Antibody replacements against a ribonuclease P protein

A tyrosine stands on a helix of the target, offering a broad aromatic ring beside a sheet flanked by lysines and arginines. The target is the protein component of ribonuclease P from Bacteroidia, and the binder is an antibody Fv.

Target sequence: MNRTFPKSEHLYGIKTIERLYNQGSVFVSYPFRVVYFMVEDKTESVPVRAMVSVSKRKFKNAVDRNRIKRLMRETYRLNKSRLIEFIRENDLNVHLAFQYISDEIISFAEMNSKMEKALDKLIKIISVKVKNIDEIG

Starting antibody: VH: EVQLQQSGAELVRPGASVKLSCKASGYVFTDNQMHWVKQTPVHGLEWIGAIFPDDGHTVYNQKFKGKATLTADISSTTAYMELRSLTSEDSAVYFCISQDSSGTSDYWGQGTTLTVSS VL: DIVMTQSPSSLAVSAGEKVTLSCKSSQSFDGIFELFRILAWYQQKPGLSPTLLIYWLSRRASGVPDRFTGSGSGTDFTLTITSVQAEDLAVYYCKQYDAKYTFGGGTKLEIK

Here is the predicted structure of the unmutated complex.
């Protein structure tokens, strides 16, 4: 099982990120605000591209922000397989961001559990959207 | 469809505690966040905190830490707010609010009037 | 903590007029991380519970008429009503959300 988080799966580029935040959908699965956008361009090389972010307003110490980001990326890497499989099976492409909205730094074990829950919720939400598109279309 | 039924008006003495309830129906209780808000003529709307019923996690406005305790009972689809050490400043209308996880819709209860009087 | 300041505290206008209600935050929502809009507007008619008008800065909630428009950036946010109707008599609140909520003090709108 490949548990890497390679550069090809990273979301980057100012216009791409601006589109995600301006046109994307959002939900909260504490401690994350999850922003996602279902991309219509079928030339994407991977099913999911993802990023993480931590507010400078809430965490003024860069060491703390970097620690939170590392925990988020690590737990994403460990839990992404079910999401990626679901997105690929439905012939979709998704851009994804996790915003950390807690005032506290949580443990790896808690972060891992919360990341799994957030990804399962994302799958459920997209599954409903795909079903509605098929019924309309 | 979605309905939040709050407990009735309360008249209590200073120093007492009160537990307000909010019965939810018409949606999957664990899918939404339950928020509580205080309303007074002087301060308008003040957010107290929220509970995520699926795992019981709570977030509080710092002003209300130690004053309010939020709990939820999944089996009865009811959220609770306990207010302790009541003073006349706690006299207000209190709302519960069910917010979907996307923040695109919310549903407000009818409000519970609390009067703290000696 | 973020403070949300609304102005004016009250106003009265004639039906059909355009109004703009102001909401200002004590801190900027800065950078690309904070580009996501976390501002909402609520309407509270006399004797009723508040209802959601605008979420995510500019999106109208279900059933909200086109005459209601939310906008803003940085620290300055507005609710615009392009043709005020008698039924718009209410107090309007802005709210920011970033895991914790903060409401503005409200603006009372009256129709002459």
């Amino acid at each position: 099982m490949n548990r890497t988080f390679p550069k090809s799966e990273h979301l980057y580029g100012i216009k791409t990120i601006e589109r995600l935040y301006n046109q994307g959908s959002v939900f909260v699965s504490y401690p994350f605000r999850v922003v996602y956008f279902m991309v219509e361009d079928k030339t994407e090389s991977v099913p999911v591209r993802a990023m993480v972010s931590v507010s400078k307003r809430k965490f003024k110490n860069a060491v703390d922000r970097n620690r939170i980001k590392r925990l988020m990326r690590e737990t994403y890497r460990l839990n992404k397989s079910r999401l990626i499989e679901f997105i690929r099976e439905n012939d979709l492409n998704v851009h994804l961001a996790f915003q950390y909205i807690s005032d506290e730094i949580i443990s790896f074990a808690e972060m891992n559990s919360k990341m799994e829950k957030a990804l399962d919720k994302l799958i459920k939400i997209i599954s409903v959207k795909v079903k509605n598109i098929d019924e309309i279309g | 469809e979605v309905q939040l039924q709050q407990s009735g008006a309360e008249l209590v003495r200073p120093g007492a505690s009160v537990k307000l309830s909010c019965k939810a129906s018409g949606y999957v209780f664990t899918d939404n966040q339950m928020h509580w808000v205080k309303q007074t003529p002087v301060h308008g709307l003040e957010w107290i905190g929220a509970i995520f019923p699926d795992d019981g996690h709570t977030v509080y406005n710092q002003k209300f830490k130690g004053k309010a305790t939020l709990t939820a009972d999944i089996s009865s689809t009811t959220a609770y707010m306990e207010l302790r050490s009541l003073t006349s400043e706690d006299s207000a209308v209190y709302f519960c609010i069910s917010q979907d996880s996307s923040g695109t819709s919310d549903y407000w209860g009818q409000g519970t009037t609390l009067t703290v009087s000696s | 903590d973020i403070v949300m300041t609304q102005s004016p505290s009250s106003l009265a206008v004639s039906a059909g007029e355009k109004v703009t209600l102001s909401c200002k935050s004590s801190q900027s929502f800065d950078g690309i991380f904070e580009l996501f809009r976390i501002l909402a507007w609520y309407q509270q008619k006399p004797g009723l519970s508040p209802t959601l008008l605008i979420y995510w800065l500019s999106r109208r909630a279900s059933g909200v008429p086109d005459r209601f428009t939310g906008s803003g950036s940085g620290t300055d946010f507005t609710l615009t009503i392009t043709s005020v109707q008698a039924e718009d008599l209410a107090v309007y609140y802005c709210k920011q959300y970033d895991a914790k909520y903060t409401f503005g003090g409200g603006t009372k709108l009256e129709i002459k």

All structures and effects on binding here come from prediction, not from laboratory measurement. Numbering runs sequentially along each chain. Antibody residues are marked heavy or light, and all others belong to the target.

At the start, light CDR-L1 lies against that tyrosine, Y21, while CDR-L3 meets R33, R57 and K58. Heavy CDR-H2 covers Y30 and pairs with K114 and K117, and CDR-H3 hydrogen-bonds to the strand carrying V26 and V28.

1. What happens with heavy S102->W and light F36->Y? Predicted affinity falls sharply. The serine had hydrogen-bonded to the backbone of V26, and the phenylalanine had rested on Y21 and R33. The variant has no reliable pose, so crowding by tryptophan at the strand is only a guess.

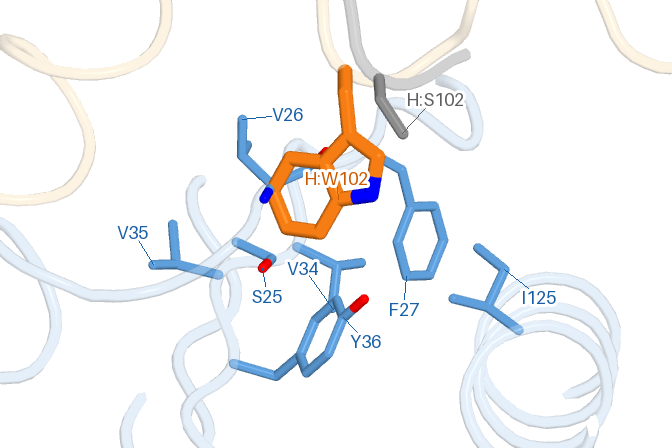
Heavy S102->W overlaid on the earlier pose near V26, F27 and I125, with the old side chain gray, the new one orange and target residues blue. Only one of the repeated predictions is pictured each time, with dashes for its possible hydrogen bonds; only those that persist from model to model count as bonds in the text.

2. How do heavy D54->T and light D98->S fare? They come out behind in the prediction. Heavy D54 had formed a salt bridge with K117, and light D98 with R33, R57 and K58. The new pose is uncertain, but losing negative charge against so basic a surface is a plausible cost.

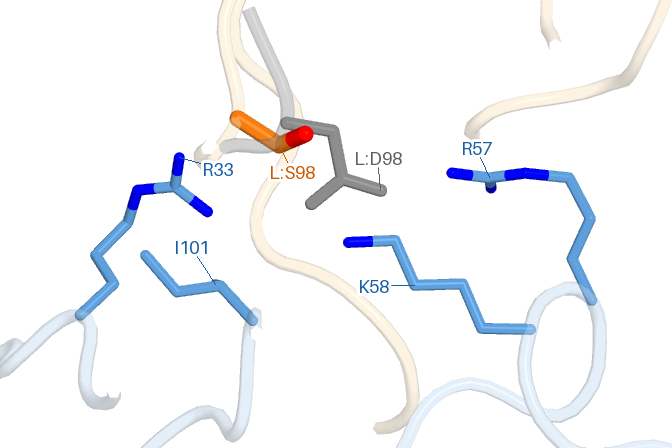
Light D98->S with R33, R57 and K58.

3. Suppose neighbors in CDR-L1 trade side chains, through light F36->R and R37->F? The variant ranks higher and becomes the best design so far. Light R37 had hardly reached the target, whereas phenylalanine there settles against Y21, V26, R33 and V35. Light R36 gives up the old ring's packing and hydrogen-bonds to the backbone of Y21 and N22. Each side chain seems better placed, the ring on a largely nonpolar patch and the hydrogen-bond donor by helix carbonyls, although light F33 loses its backbone bond to Q99.

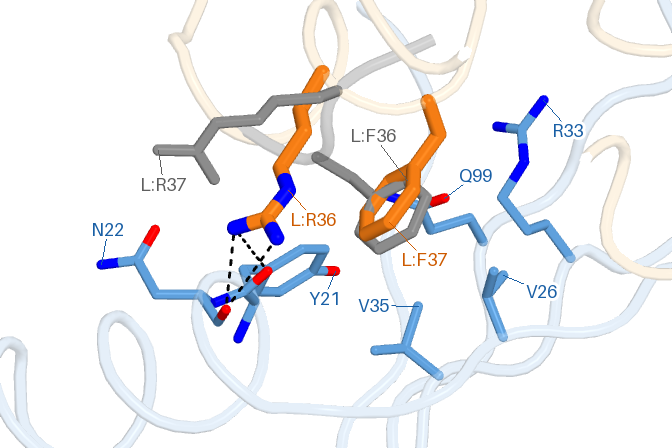
Light F36->R and R37->F with Y21, N22, V26, R33 and V35.

4. What of heavy D31->Y with light R36->T and F37->V? The set is predicted to diminish binding. Threonine loses the arginine's backbone bonds, and valine keeps Y21 and R33 but no longer packs against V26 or V35. Both are probably too short. Heavy position 31 only grazes the target before and after.

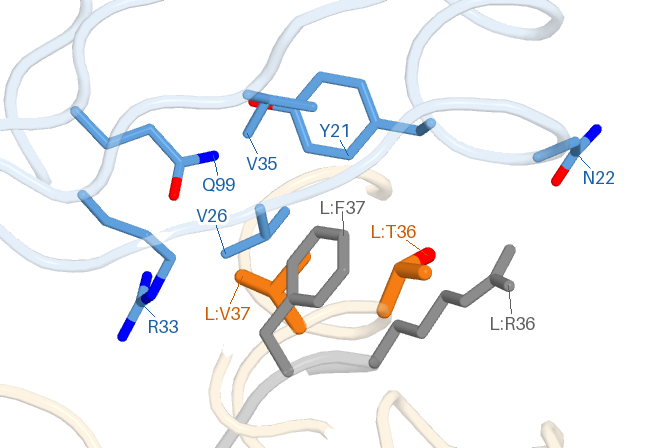
Light R36->T and F37->V with Y21, N22, V26, R33 and V35.

5. Where do heavy S102->N, light F29->E and light R36->S lead? They finish far behind in the prediction. The glutamate trades packing on R57 for a salt bridge to it and a hydrogen bond to S55, but light E34 loses its own bridge to R57. Serine gives up the bonds to Y21 and N22, and asparagine loosens the contact with V26. The new ion pair may merely displace an old one while contacts weaken elsewhere.

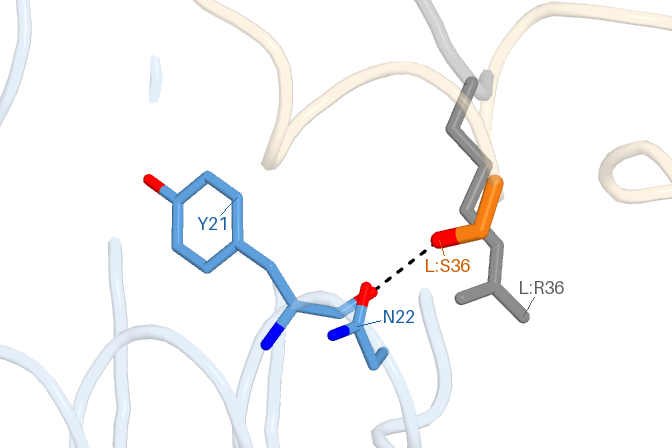
Light R36->S beside Y21 and N22.

6. And heavy S101->W, combined with light R36->W and W56->V? This is predicted to be strongly deleterious. Heavy S101 had bonded backbone to backbone with V28 and also to K121, light R36 had held the helix backbone, and light W56 had covered V26. With no dependable pose, the damage cannot be traced to any one replacement.

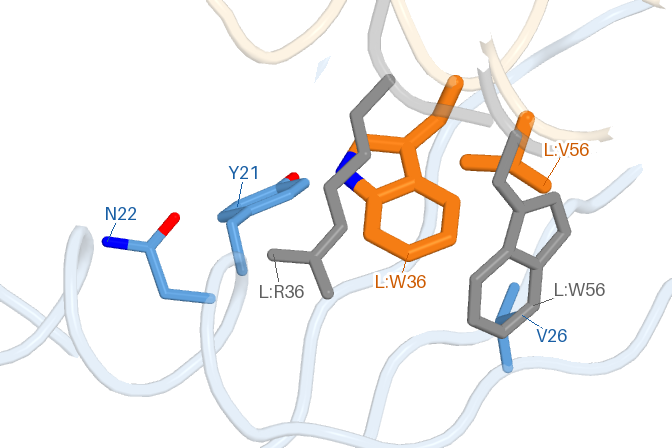
Light R36->W and W56->V overlaid on the earlier pose, with Y21, N22 and V26.

7. What follows from heavy D55->F, heavy S102->D and light D98->Y? The variant ranks much lower. Aromatic rings replace the acids that paired with K114 and K117 and with R57 and K58, while a charge arrives where serine touched nonpolar V26. Each looks a poor chemical match, though the pose is too uncertain to confirm it.

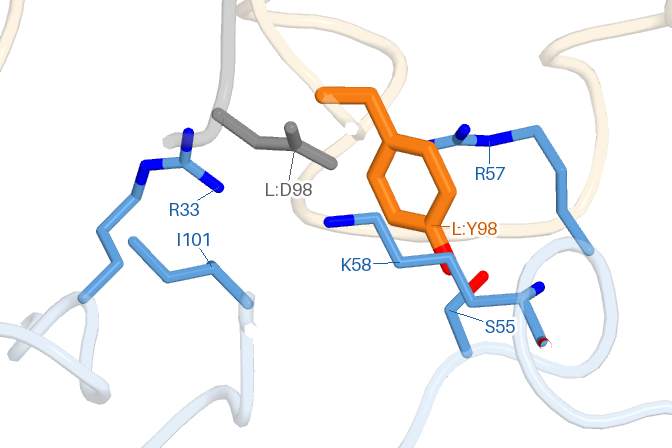
Light D98->Y overlaid on the earlier pose, with R33, R57 and K58.

8. Do heavy D55->E and light E34->S make a difference? The pair is predicted to be neutral and is not carried forward. Glutamate preserves the salt bridges to K114 and K117, suggesting that either acid can reach these flexible lysines. Serine drops the links to S55 and R57 with no evident net cost.

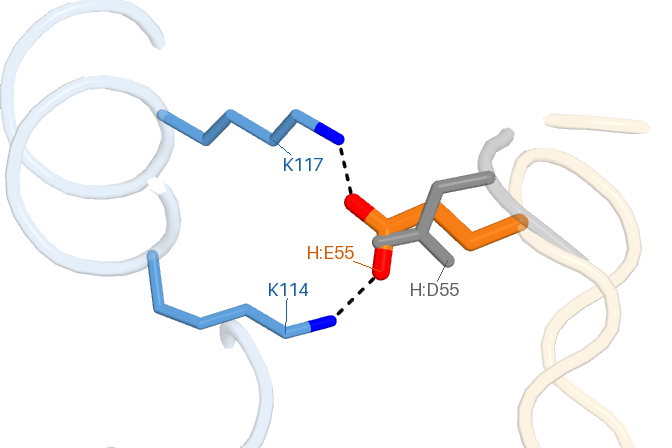
Heavy D55->E with K114 and K117.

9. How does the interface take light Q27->A and D98->I? Predicted affinity falls. Alanine gives up most of the glutamine's contact with R57. Isoleucine makes a backbone hydrogen bond to R33 but cannot form salt bridges with R57 and K58. Both replacements weaken contact with the same basic loop, which may explain the decline.

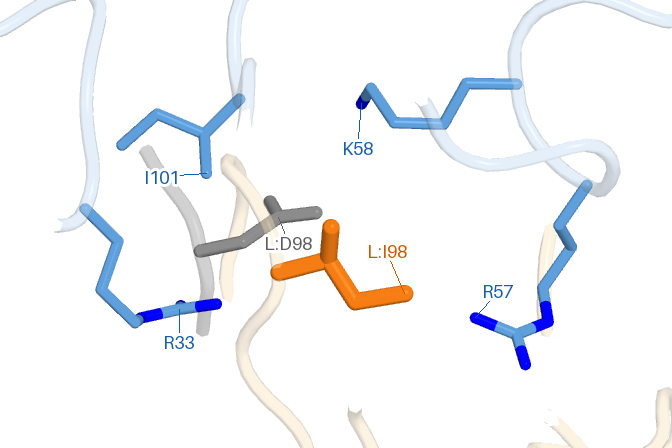
Light D98->I with R33, R57 and K58.

10. What about heavy D55->N and light F37->L? The variant ranks lower. Asparagine resembles aspartate in shape but lacks its charge, and it only brushes K114 and K117. Leucine retains Y21, V26 and V35 but loses R33, perhaps because a flat ring suits an arginine better. Either loss could be responsible.

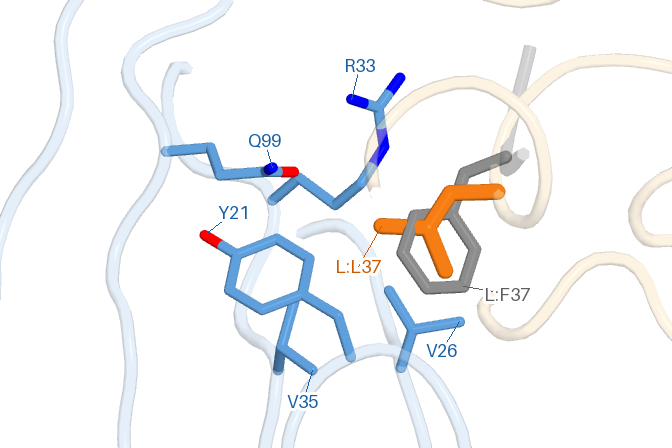
Light F37->L with Y21, V26, R33 and V35.

11. What do light R36->Y and F37->W bring? They are predicted to be deleterious. Tryptophan touches the same residues as phenylalanine, so its contacts reveal no penalty. Tyrosine lies against Y21 and N22 without the arginine's backbone hydrogen bonds. Their loss is a possible cause, even though light R59 picks up a bond to N22.

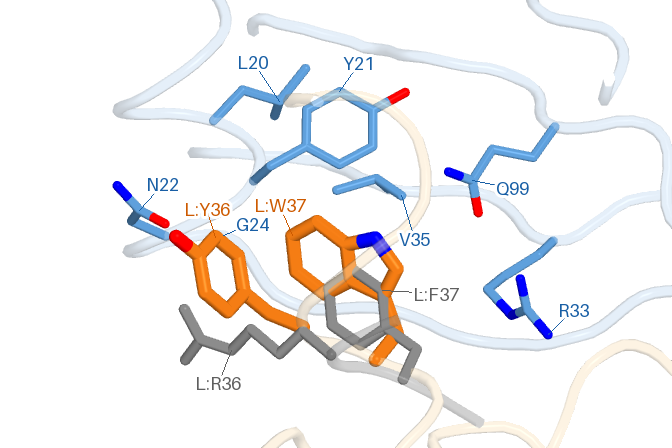
Light R36->Y and F37->W with Y21, N22, R33 and V35.

12. How does heavy D31->R do alongside light D98->Y? Predicted affinity falls steeply, and no trustworthy pose emerges. Arginine puts positive charge where aspartate lay near K121 and K124, and tyrosine again removes the partner of R57 and K58. Both make the antibody more positive, which probably suits this basic target poorly.

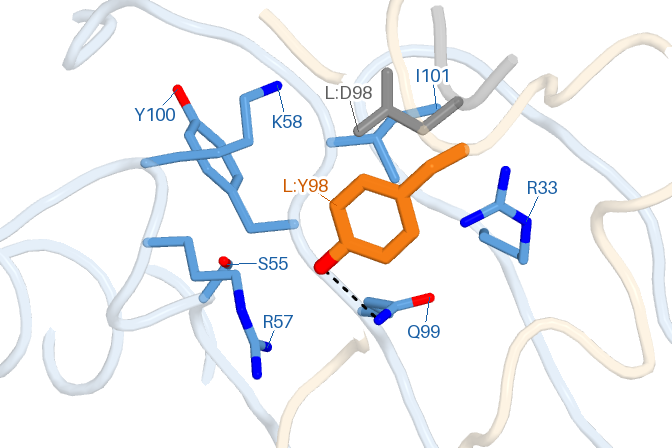
Light D98->Y with R33, S55, R57 and K58.

13. What is the effect of light I32->P and A99->G? The pair comes out ahead in the prediction and is carried forward. Light position 32 has no lasting target contact either way, and glycine sheds the alanine's packing on Y30 and I101. Light E34 and light D98 also lose salt bridges, to R57 and K58 respectively. The contacts do not explain the gain. Proline restricts a backbone and glycine frees it, so loop shape may be involved.

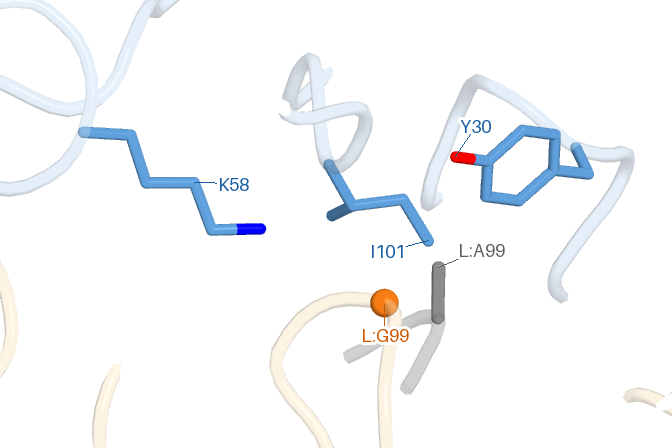
Light A99->G with Y30, K58 and I101.

14. Now what of heavy S101->H and light G99->R? They are predicted to diminish binding greatly. Arginine gains a salt bridge with D103. Histidine, however, only leans on K121, losing the serine's hydrogen bond to it and the backbone pairing with V28. That strand pairing may be worth more than the added ion pair, although the arginine could carry its own cost.

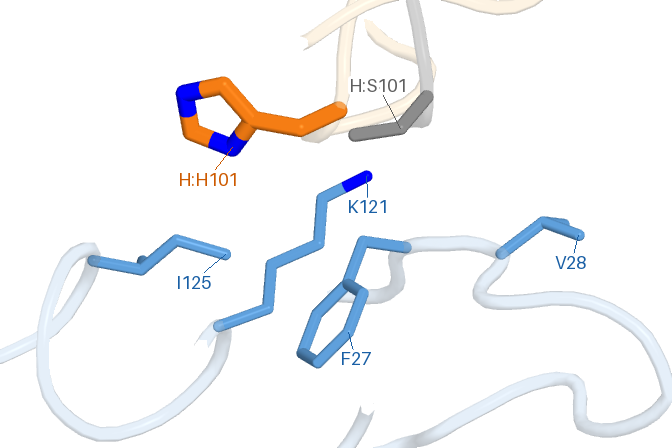
Heavy S101->H with F27, V28, K121 and I125.

15. Where do heavy G103->L, light F33->L and light I38->S leave things? Predicted affinity rises, and this becomes the best design so far. Heavy L103 packs against V26 and V28, where glycine had no steady contact. Light L33 sits on L20, Y21 and V35, whereas the ring had touched I17, E18 and Y21. Light S38 hydrogen-bonds to R33, which isoleucine had scarcely met. Nonpolar groups find nonpolar partners and a hydroxyl finds an arginine, so all three may contribute.

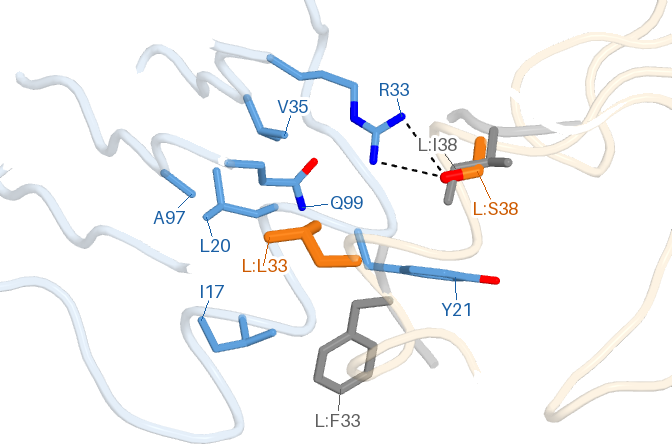
Light F33->L and I38->S with L20, Y21, R33 and V35.

16. What comes of heavy L103->Y with light F29->M and F37->Y? The variant falls behind in the prediction. Heavy Y103 keeps V28 but loses V26, and methionine loses the ring's contact with R57. Light Y37 still packs on V26, R33 and V35, but its backbone bond to R33 is gone. These losses together suggest a looser fit.

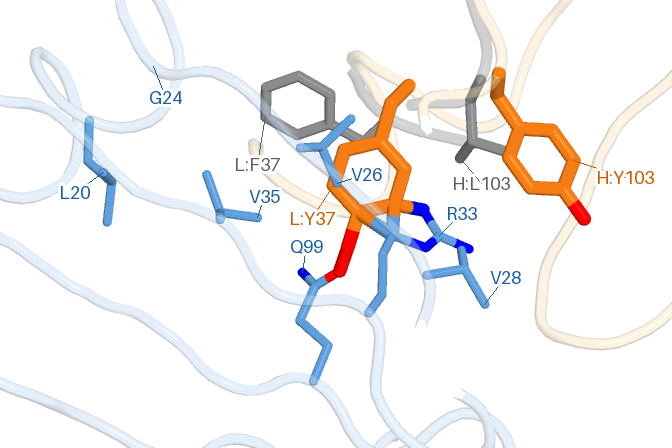
Heavy L103->Y and light F37->Y with V26, V28, R33 and V35.

17. And if heavy D55->N accompanies heavy S101->D? The predicted ranking is about level, so the best design so far stands. Asparagine again gives up the salt bridges to K114 and K117. Heavy D101 keeps the backbone pairing with V28 and forms a salt bridge with K121. The gain at one lysine may offset the loss at the others.

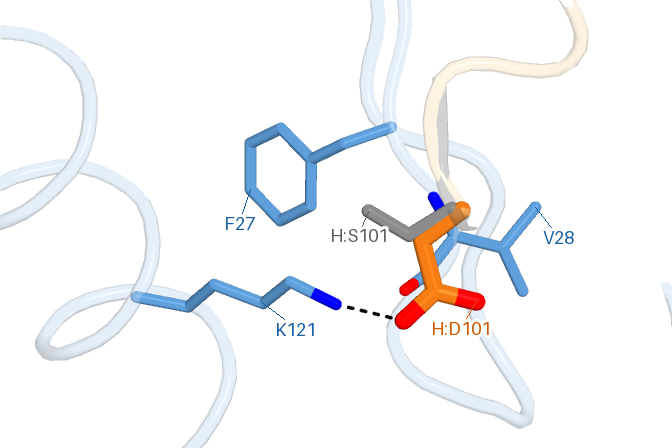
Heavy S101->D with F27, V28 and K121.

The best design overall is variant 15, which ranks far above the start in the prediction. It carries heavy G103->L and light I32->P, F33->L, F36->R, R37->F, I38->S and A99->G.

Final antibody: VH: EVQLQQSGAELVRPGASVKLSCKASGYVFTDNQMHWVKQTPVHGLEWIGAIFPDDGHTVYNQKFKGKATLTADISSTTAYMELRSLTSEDSAVYFCISQDSSLTSDYWGQGTTLTVSS VL: DIVMTQSPSSLAVSAGEKVTLSCKSSQSFDGPLELRFSLAWYQQKPGLSPTLLIYWLSRRASGVPDRFTGSGSGTDFTLTITSVQAEDLAVYYCKQYDGKYTFGGGTKLEIK

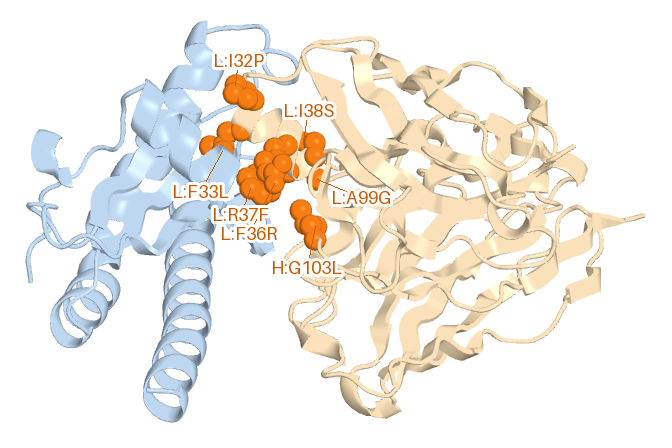
The whole final complex, with the target pale blue, the binder pale orange and side chains that differ from the start as orange spheres.

So what does this target want? Every variant combines replacements, so preferences at single positions are inferences. The predictions favor nonpolar cover over L20, Y21, V26, V28 and V35, supplied by phenylalanine at light 37 and leucines at light 33 and heavy 103. Light W56 adds to this cover, and heavy F52, H57 and V59 rest on Y30. They also favor well-placed hydrogen bonds: arginine at light 36 for the helix backbone, serine at light 38 for R33, and a compact serine, or possibly aspartate, at heavy 101 to pair with the strand at V28. Proline at light 32 and glycine at light 99 are favored together, for reasons the contacts leave open.

Around this core, the predictions favor acids facing the basic residues, above all light D98 at R57 and K58, along with heavy D54 and an aspartate or glutamate at heavy 55 by K117 and K114. They argue against removing those charges without compensation, putting bulky rings at heavy 101 or 102, shortening light 36, or exchanging light F37 for a smaller or larger side chain.